# A minibinder for an M17 family peptidase N-terminal domain

The target was an M17 family peptidase N-terminal domain-containing protein from Nitrobacteraceae.

Target sequence: SQAARGTLVVFSDDALKLGKATTKALGAAAALVERAAAASKFKGKTGATLDILAPEGVKVDRLLVIGTGKAEEIKETDLLKFGGVLAGKIGSSADTVTVIAELPSAEMTAEQAASVASGMLLRAYKFDRYKTKKKDDEEKRGTVN

Starting binder: MELTDEEIRLIALAMSLFFKILKPEEGKIIIIFPDKGKPERLVGKAKKKDDGSYDLEFYLEDA

Computed backbone of the complex, before any changes:
């Protein structure tokens, strides 16, 4: 198989609004987000996810949409939560993960992207502590979940 | 520039630790910063070596 393997990650507010660059990048697949959201009852609430497998119109295995809630109410703790949700959804997969660093109303600053990355790290660390307690040694094998 | 650079370095550190904790055979995370003038991509790659340690690579490139 030569098909691209990977997950594209984007952000939607609670009105299902995507950022301008995100909409441009998705092209025809942007309309799919609204239809899939209706079918799965995804409303863009903070930390909610919409997981679209094999989406038409974009060459990836998976389109993961993370809800931000109201764009004007996004706090740093929300960004940490988005990171944690992202980490939980991708796990230790070998797939490429591409994240568009754009919130529904504006491009992420590097600081906001760092908060998302920090949330991913915190999620991974919590999982490792659970597995480390089981062996009482450093983890030697890949993550299983 | 300094604040932005420091945050980018922080992201790379977080991704490095993320890879070392999750221990994938290979991993690749791309973050696209859609600057309307000059979009950039931060690429983080991890490959597990035979001894269980990781080759880690982080770089910016034009999108």
């Amino acid at each position: 198989s030569q098909a691209a393997r990977g997950t594209l990650v984007v952000f939607s507010d609670d009105a299902l609004k995507l950022g301008k660059a995100t909409t441009k990048a998705l092209g025809a697949a942007a309309a799919l987000v609204e239809r899939a959201a209706a079918a799965s009852k995804f409303k863009g609430k903070t930390g909610a996810t919409l997981d679209i497998l094999a989406p038409e119109g974009v060459k990836v295995d998976r389109l993961l949409v993370i809800g931000t809630g109201k764009a004007e109410e996004i706090k740093e703790t929300d960004l940490l939560k988005f990171g944690g949700v992202l980490a939980g959804k991708i796990g230790s997969s070998a797939d490429t993960v591409t994240v568009i660093a754009e919130l529904p109303s504006a491009e992420m600053t590097a600081e906001q992207a760092a908060s998302v990355a920090s949330g991913m790290l915190l999620r991974a660390y919590k999982f490792d502590r659970y597995k480390t307690k089981k062996k009482d040694d450093e983890e030697k094998r890949g993550t299983v979940n | 520039m300094e604040l932005t650079d420091e945050e980018i370095r922080l992201i790379a550190l977080a991704m490095s630790l993320f890879f070392k904790i999750l221990k994938p055979e290979e991993g690749k995370i791309i973050i696209i910063f859609p600057d309307k003038g000059k979009p950039e991509r931060l690429v983080g790659k991890a490959k597990k070596k035979d001894d269980g340690s990781y080759d880690l690579e982080f770089y910016l490139e034009d999108a």

All structures and binding changes described here were computational predictions rather than laboratory observations.

## The binder's helix and the loop after it

Trial 1 changed the binder's isoleucine 11 to alanine, isoleucine 21 to leucine, proline 24 to methionine and isoleucine 31 to threonine. Binding was expected to fall far below that of the starting design. Ile11 had rested on target Ala113 and Ala114, and Ile21 on target Ala124, Tyr125 and Asp128, while the other two residues had only grazed the surface. The variant could not be placed reliably. Lost helix packing was a plausible cause, but no single edit could be blamed.

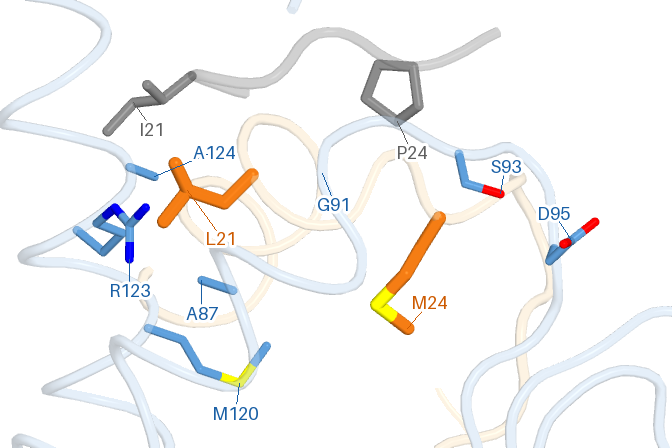
Isoleucine 21 to leucine and proline 24 to methionine, laid onto the earlier pose near target Gly91, Ser93 and Ala124, with old side chains gray, new ones orange and target residues blue. Each close-up shows one of several predicted models, with close polar atoms joined by dashes; the text follows the consensus of the predictions, so the two can differ.

Trial 2 changed leucine 22 to methionine, which was predicted to improve binding over the starting design. Leu22, in the binder's helix, had touched target Ser92 and Ala124. The longer, more flexible methionine kept both and also reached Gly91 and Phe127. Binder Glu7 and Asp35 also no longer sat close to the like charges of target Glu111 and Glu107. Either effect may have helped, and this variant became the current lead.

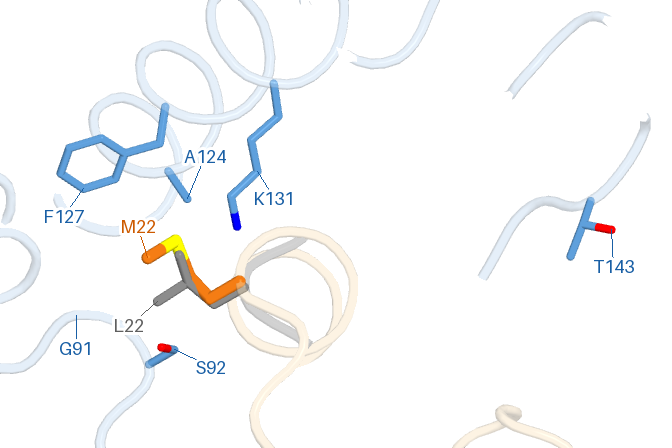
Leucine 22 to methionine, with target Gly91, Ser92, Ala124 and Phe127.

Trial 3 changed alanine 14 to serine, and the model returned essentially unaltered binding. Both side chains sat against target Ala117, and binder Leu10 gained a contact with target Ala114. Serine was apparently small enough to fit this helix position, though its hydroxyl brought no evident benefit. The current lead stayed.

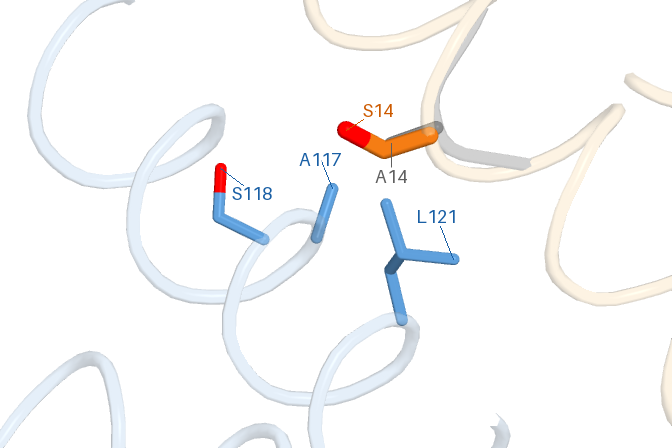
Alanine 14 to serine, with target Ala117, Ser118 and Leu121.

Trial 4 combined glutamate 2 to aspartate, phenylalanine 18 to leucine, isoleucine 21 to valine and lysine 36 to arginine. The predicted verdict on binding was steady, so none was kept. Leu18 held target Ala87 and Ile90 but lost Met120 and Ala124, Val21 moved to target Gly91, and the two loop positions hardly engaged. The binder shifted, releasing Ile11's packing while its Leu10, Leu13 and Ala14 found target Ala114, Leu121 and Met120, respectively. The new contacts may have offset the lost ones.

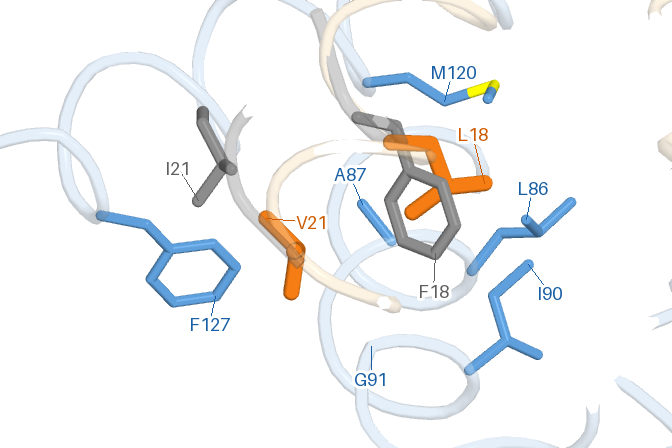
Phenylalanine 18 to leucine and isoleucine 21 to valine, with the old binder laid onto the new pose near target Ala87, Ile90, Gly91 and Met120.

Trial 5 looked at proline 24 to isoleucine, and the prediction was reduced binding. Pro24 had brushed target Ser92 and Ser93, whereas isoleucine settled against Ser92. Binder Asp35 gained a backbone hydrogen bond to target Glu107 but again lay close to its negative charge. That repulsion, or the loss of proline's rigidity in the loop, might have outweighed the extra packing. Proline stayed.

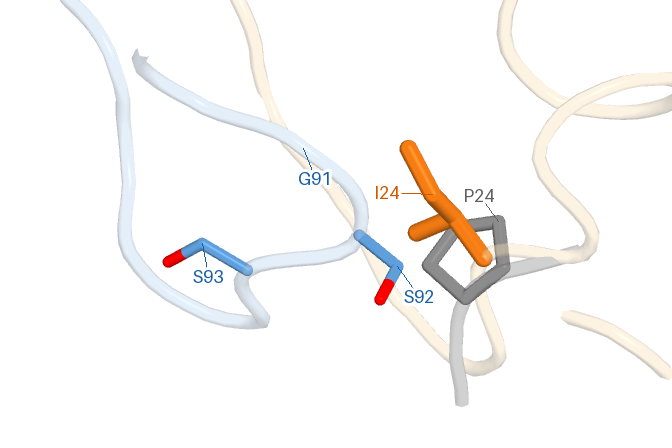
Proline 24 to isoleucine, with target Gly91, Ser92 and Ser93.

## The paired strands and the start of the helix

Trial 6 changed isoleucine 30 to serine. Binding was expected to decrease relative to the current lead, and the edit was set aside. The binder's first strand paired with a target strand here, and serine preserved the backbone hydrogen bonds to target Val97 and Val99. It still touched target Thr98 but no longer reached Thr96. The loss probably reflected thinner packing, along with serine's weaker preference for strands.

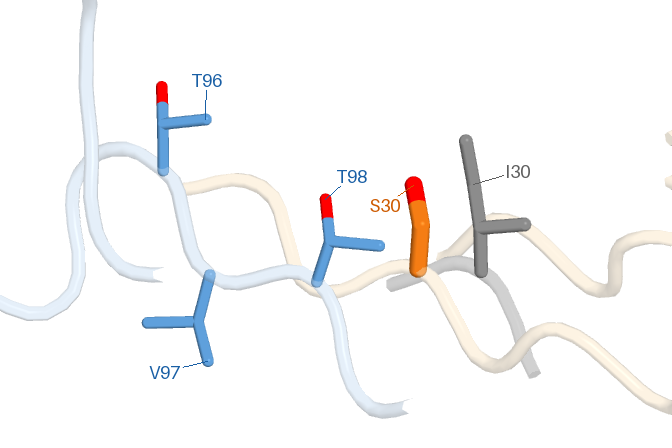
Isoleucine 30 to serine, with target Thr96, Val97 and Thr98.

Trial 7 combined glutamate 7 to tyrosine, glycine 27 to alanine, lysine 28 to glutamine and isoleucine 30 to serine. Together they were predicted to improve binding, and all four entered the current lead. Glu7 had touched only target Ala110, while tyrosine spread across Ala110, Glu111 and Ala114 without bringing a negative charge. Ala27 grazed target Ala94 and Asp95, Gln28 kept lysine's contacts, and Ser30 again gave up target Thr96. Since serine alone had hurt, the other edits presumably compensated. Tyrosine was the likeliest contributor, although this trial did not isolate it.

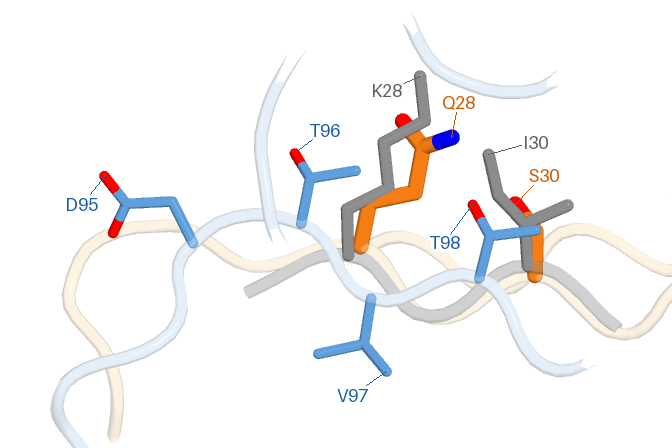
Isoleucine 30 to serine and lysine 28 to glutamine, with target Asp95, Thr96, Val97 and Thr98.

## The middle of the helix and positions off the interface

Trial 8 repeated alanine 14 to serine on the current lead, and modelled binding was again about the same. Ala14 now touched target Ala117 and Leu121, and serine kept only Ala117. Both small residues seemed acceptable here, and alanine was retained.

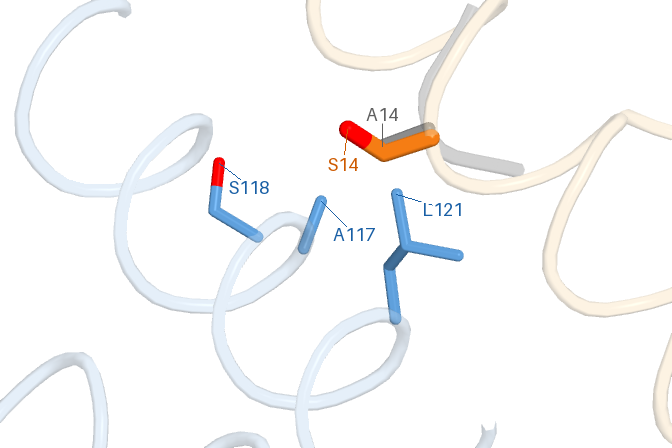
Alanine 14 to serine, with target Ala117, Ser118 and Leu121.

Trial 9 changed arginine 9 to glutamine, and the computed verdict was steady binding. Neither side chain made a lasting contact with the target from this helix position, which probably explained why removing the charge mattered so little. Arginine stayed.

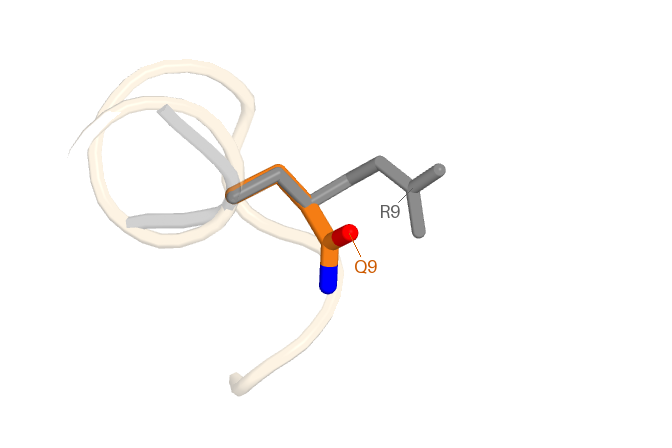
Arginine 9 to glutamine, with no target residue near enough to draw.

Trial 10 examined lysine 48 to arginine, which was predicted to do essentially nothing to binding. The edit preserved a positive charge on the binder's second strand, where neither residue engaged the target. It was not carried forward.

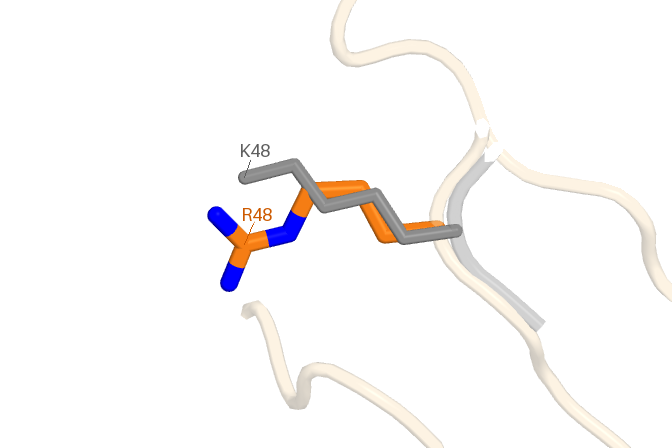
Lysine 48 to arginine, with no target residue within drawing range.

## The hydrophobic face and the strand beside it

Trial 11 changed aspartate 5 to methionine, phenylalanine 18 to tyrosine, serine 30 to threonine and phenylalanine 33 to tyrosine. Binding was expected to drop sharply, and the current lead stayed. Tyr18 kept target Met120 and Ala124 but lost Ala87 and Ile90, perhaps because its hydroxyl suited that nonpolar patch poorly. Tyr33 added contacts with target Glu107 and Met108 and a hydrogen bond to the Thr109 backbone, yet binder Ile11, Ile32 and Pro34 each lost some packing. Thr30 behaved like serine, and Met5 made no steady contact. The edits' separate effects remained unknown.

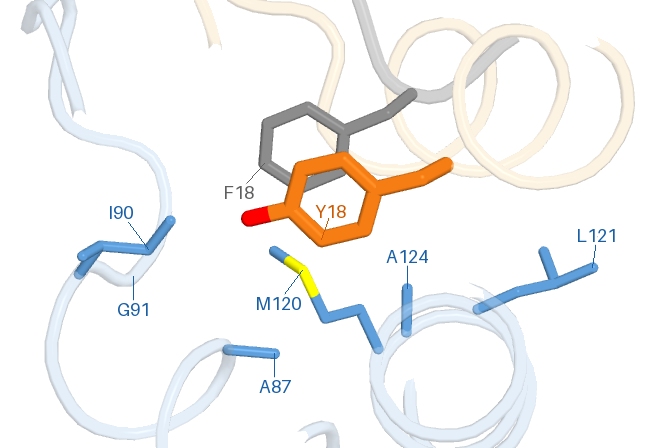
Phenylalanine 18 to tyrosine, with target Ala87, Ile90, Met120 and Ala124.

Trial 12 combined isoleucine 11 to leucine, alanine 14 to lysine, isoleucine 29 to lysine and isoleucine 32 to methionine. The predicted effect was a large reduction in binding, so the set was dropped. No dependable pose emerged. In the current lead, Ile11 and Ala14 lay against the target helix around Ala117, Ile29 lightly touched target Ile90, Val97 and Met120, and Ile32 rested on target Thr98 and Ile100. Two long, charged lysines in such nonpolar surroundings were plausible culprits, though neither was tested alone.

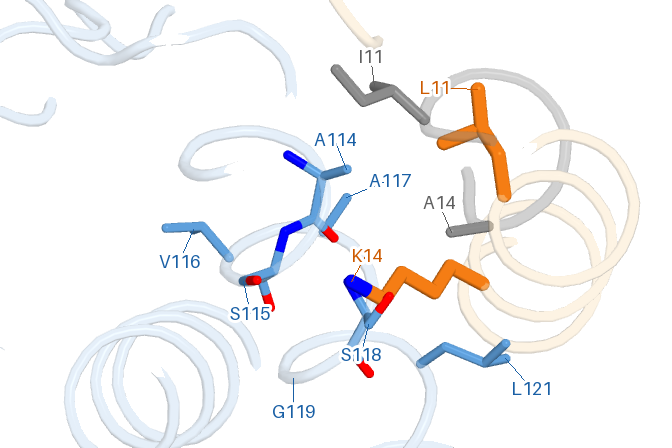
Isoleucine 11 to leucine and alanine 14 to lysine, laid onto the earlier pose near target Ala114, Ala117, Ser118 and Leu121.

Trial 13 changed glutamine 28 to glutamate, and the model indicated unaltered binding. Glutamate kept the packing on target Thr96 and the backbone hydrogen bond to Val97, and added another to Asp95. Those bonds used the main chain, which may explain why the side chain's charge mattered little. Glutamine was retained.

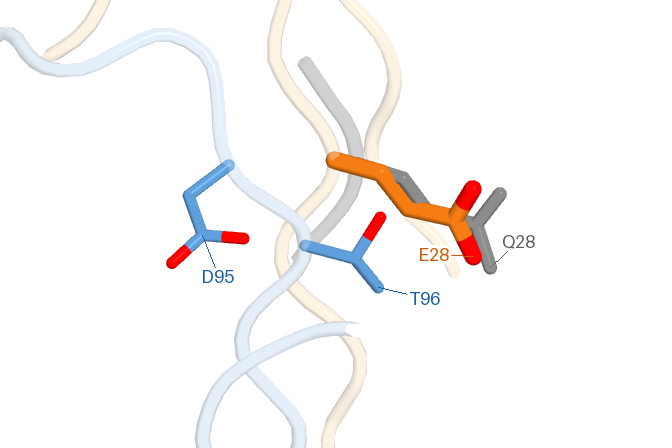
Glutamine 28 to glutamate, with target Asp95 and Thr96.

Trial 14 changed phenylalanine 33 to proline. The predicted verdict was far worse binding, and phenylalanine stayed. From the end of the binder's first strand, its ring had bridged target Ala101 and Ala113, while proline made no lasting contact. Proline also lacks a backbone NH and fits strands poorly, so both packing and local shape may have suffered. New contacts from binder Met1, Leu3 and Glu26 evidently did not compensate.

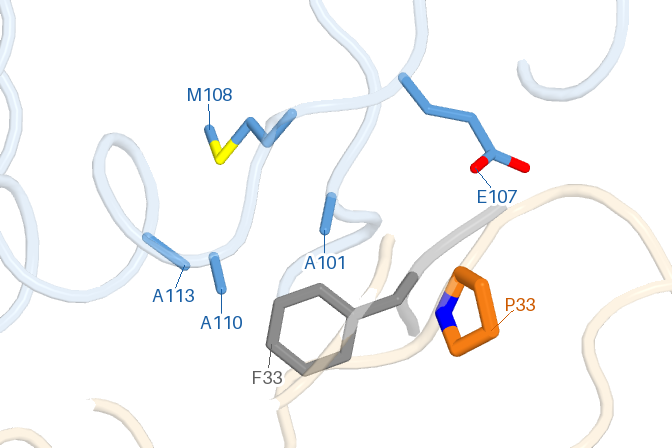
Phenylalanine 33 to proline, with target Ala101, Met108 and Ala113.

## Along the helix and beyond the first strand

Trial 15 tried tyrosine 7 to histidine, isoleucine 11 to tryptophan, alanine 14 to tryptophan and arginine 41 to serine. The prediction was greatly reduced binding, and none was kept. His7 barely reached target Ala110 and lost Glu111 and Ala114. Trp11 touched the same target alanines as isoleucine, while Trp14 added target Met120 and a hydrogen bond to the Ala117 backbone. Binder Leu17 lost target Leu121 as Phe18 picked it up, and Ser41 gave up a faint contact with target Gln2. Two bulky rings may have crowded the helices, but the loss of tyrosine could also have contributed.

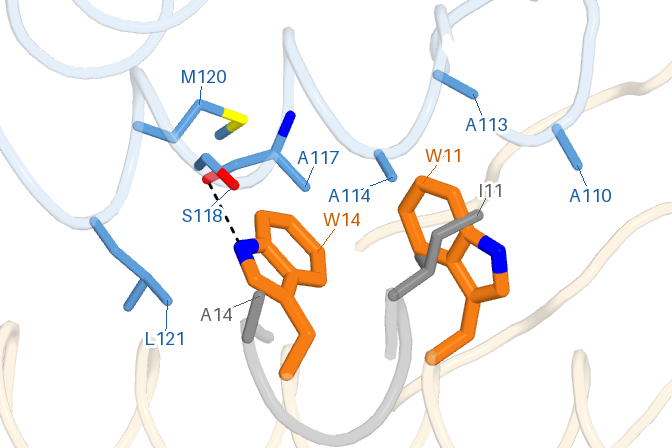
Alanine 14 to tryptophan and isoleucine 11 to tryptophan, with target Ala113, Ala114, Ala117, Met120 and Leu121.

Trial 16 changed methionine 22 to glutamate, and binding was expected to stay level with the current lead. Met22 now touched target Gly91 and Ala124, whereas glutamate touched Ser92 and Ala124. Methionine's earlier advantage over leucine therefore seemed unlikely to rest on hydrophobicity alone, and a flexible side chain unbranched near the backbone may have mattered more. Methionine stayed.

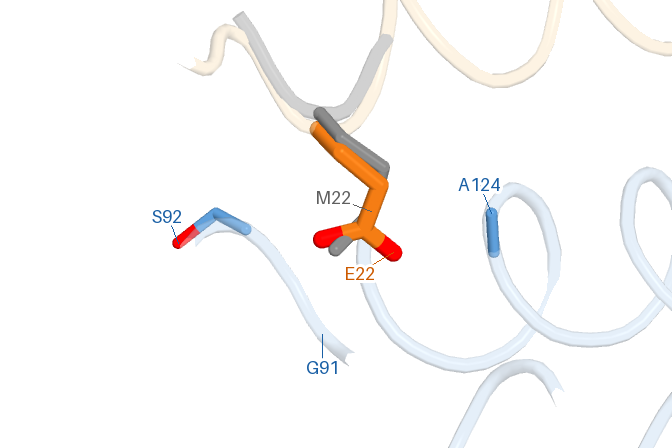
Methionine 22 to glutamate, with target Gly91, Ser92 and Ala124.

Trial 17 changed tyrosine 7 to isoleucine, which was predicted to reduce binding. Isoleucine kept target Ala110 and Glu111 but fell short of Ala114. Binder Ile11 also lost target Ala117, and Pro34 lost target Glu107, although Leu3 regained target Ala110. This single edit supported the idea that tyrosine's long, flat side chain covered the surface better, and tyrosine was retained.

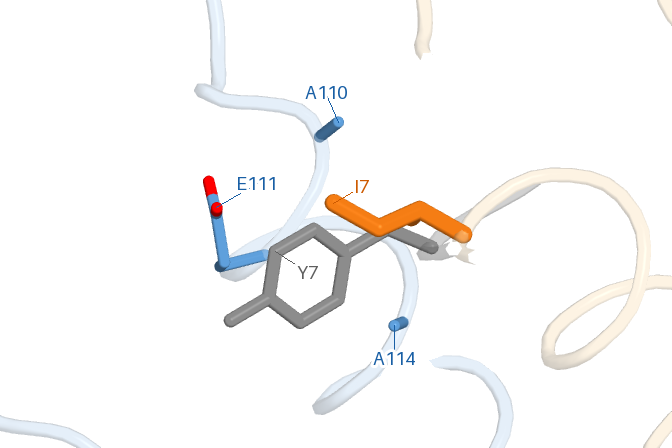
Tyrosine 7 to isoleucine, with target Ala110, Glu111 and Ala114.

Trial 18 combined phenylalanine 18 to methionine, isoleucine 29 to histidine, proline 34 to phenylalanine and aspartate 35 to isoleucine. Modelled binding was severely impaired, and the set was dropped. Met18 touched target Met120 and Leu121 but lost Ala87, Ile90 and Ala124. His29 leaned on target Val97, Phe34 reached only the residues proline had, and Ile35 made no steady contact. Binder Met22 lost its packing, and Phe33 lost target Ala101. Weakened hydrophobic anchoring was a reasonable explanation, though it could not be assigned to one edit.

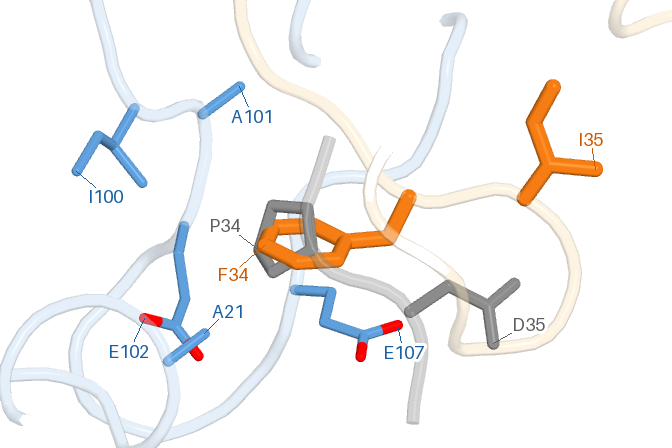
Proline 34 to phenylalanine and aspartate 35 to isoleucine, with target Ala21, Glu102 and Glu107.

## The whole interface

The best design was the one from trial 7, carrying Tyr7, Met22, Ala27, Gln28 and Ser30. It had a confidently modelled interface and was predicted to bind far better than the starting design.

Final binder: MELTDEYIRLIALAMSLFFKIMKPEEAQISIIFPDKGKPERLVGKAKKKDDGSYDLEFYLEDA

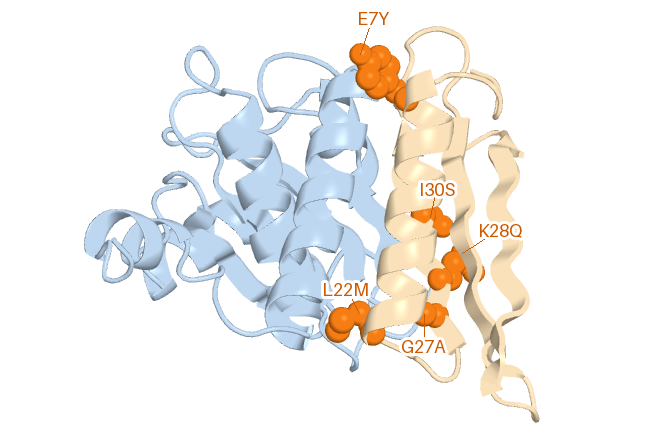
The whole final complex, with the target pale blue, the binder pale orange and side chains that differ from the start shown as orange spheres.

The predictions favored a binder that laid a largely nonpolar helix along the target's Ala110 to Asp128 stretch and paired a strand with target Val97, Val99 and Ala101. On the binder helix, they preferred tyrosine to isoleucine at position 7, a small residue at 14, and methionine at 22, where glutamate did about as well. Ile11, Leu17, Phe18 and Ile21 supplied the remaining packing, though none was tested alone. Phe18 spanned target Ala87, Ile90, Met120 and Ala124, a reach that none of its replacements matched.

On the binder strand, the predictions favored intact backbone pairing at positions 28, 30 and 32, with Ile32 against target Ile100 and the Phe33 ring between target Ala101 and Ala113. Position 28 accepted glutamine or glutamate. Position 30 preferred isoleucine when tested alone, even though the final design carried serine.

The predictions argued against proline at binder position 33 and isoleucine in place of Pro24. Less certainly, they disfavored bulky or charged residues at 14, polar ones at 18 and 29, and acidic side chains close to target Glu107 and Glu111. The edits at positions 9 and 48, away from the target, offered no predicted gain.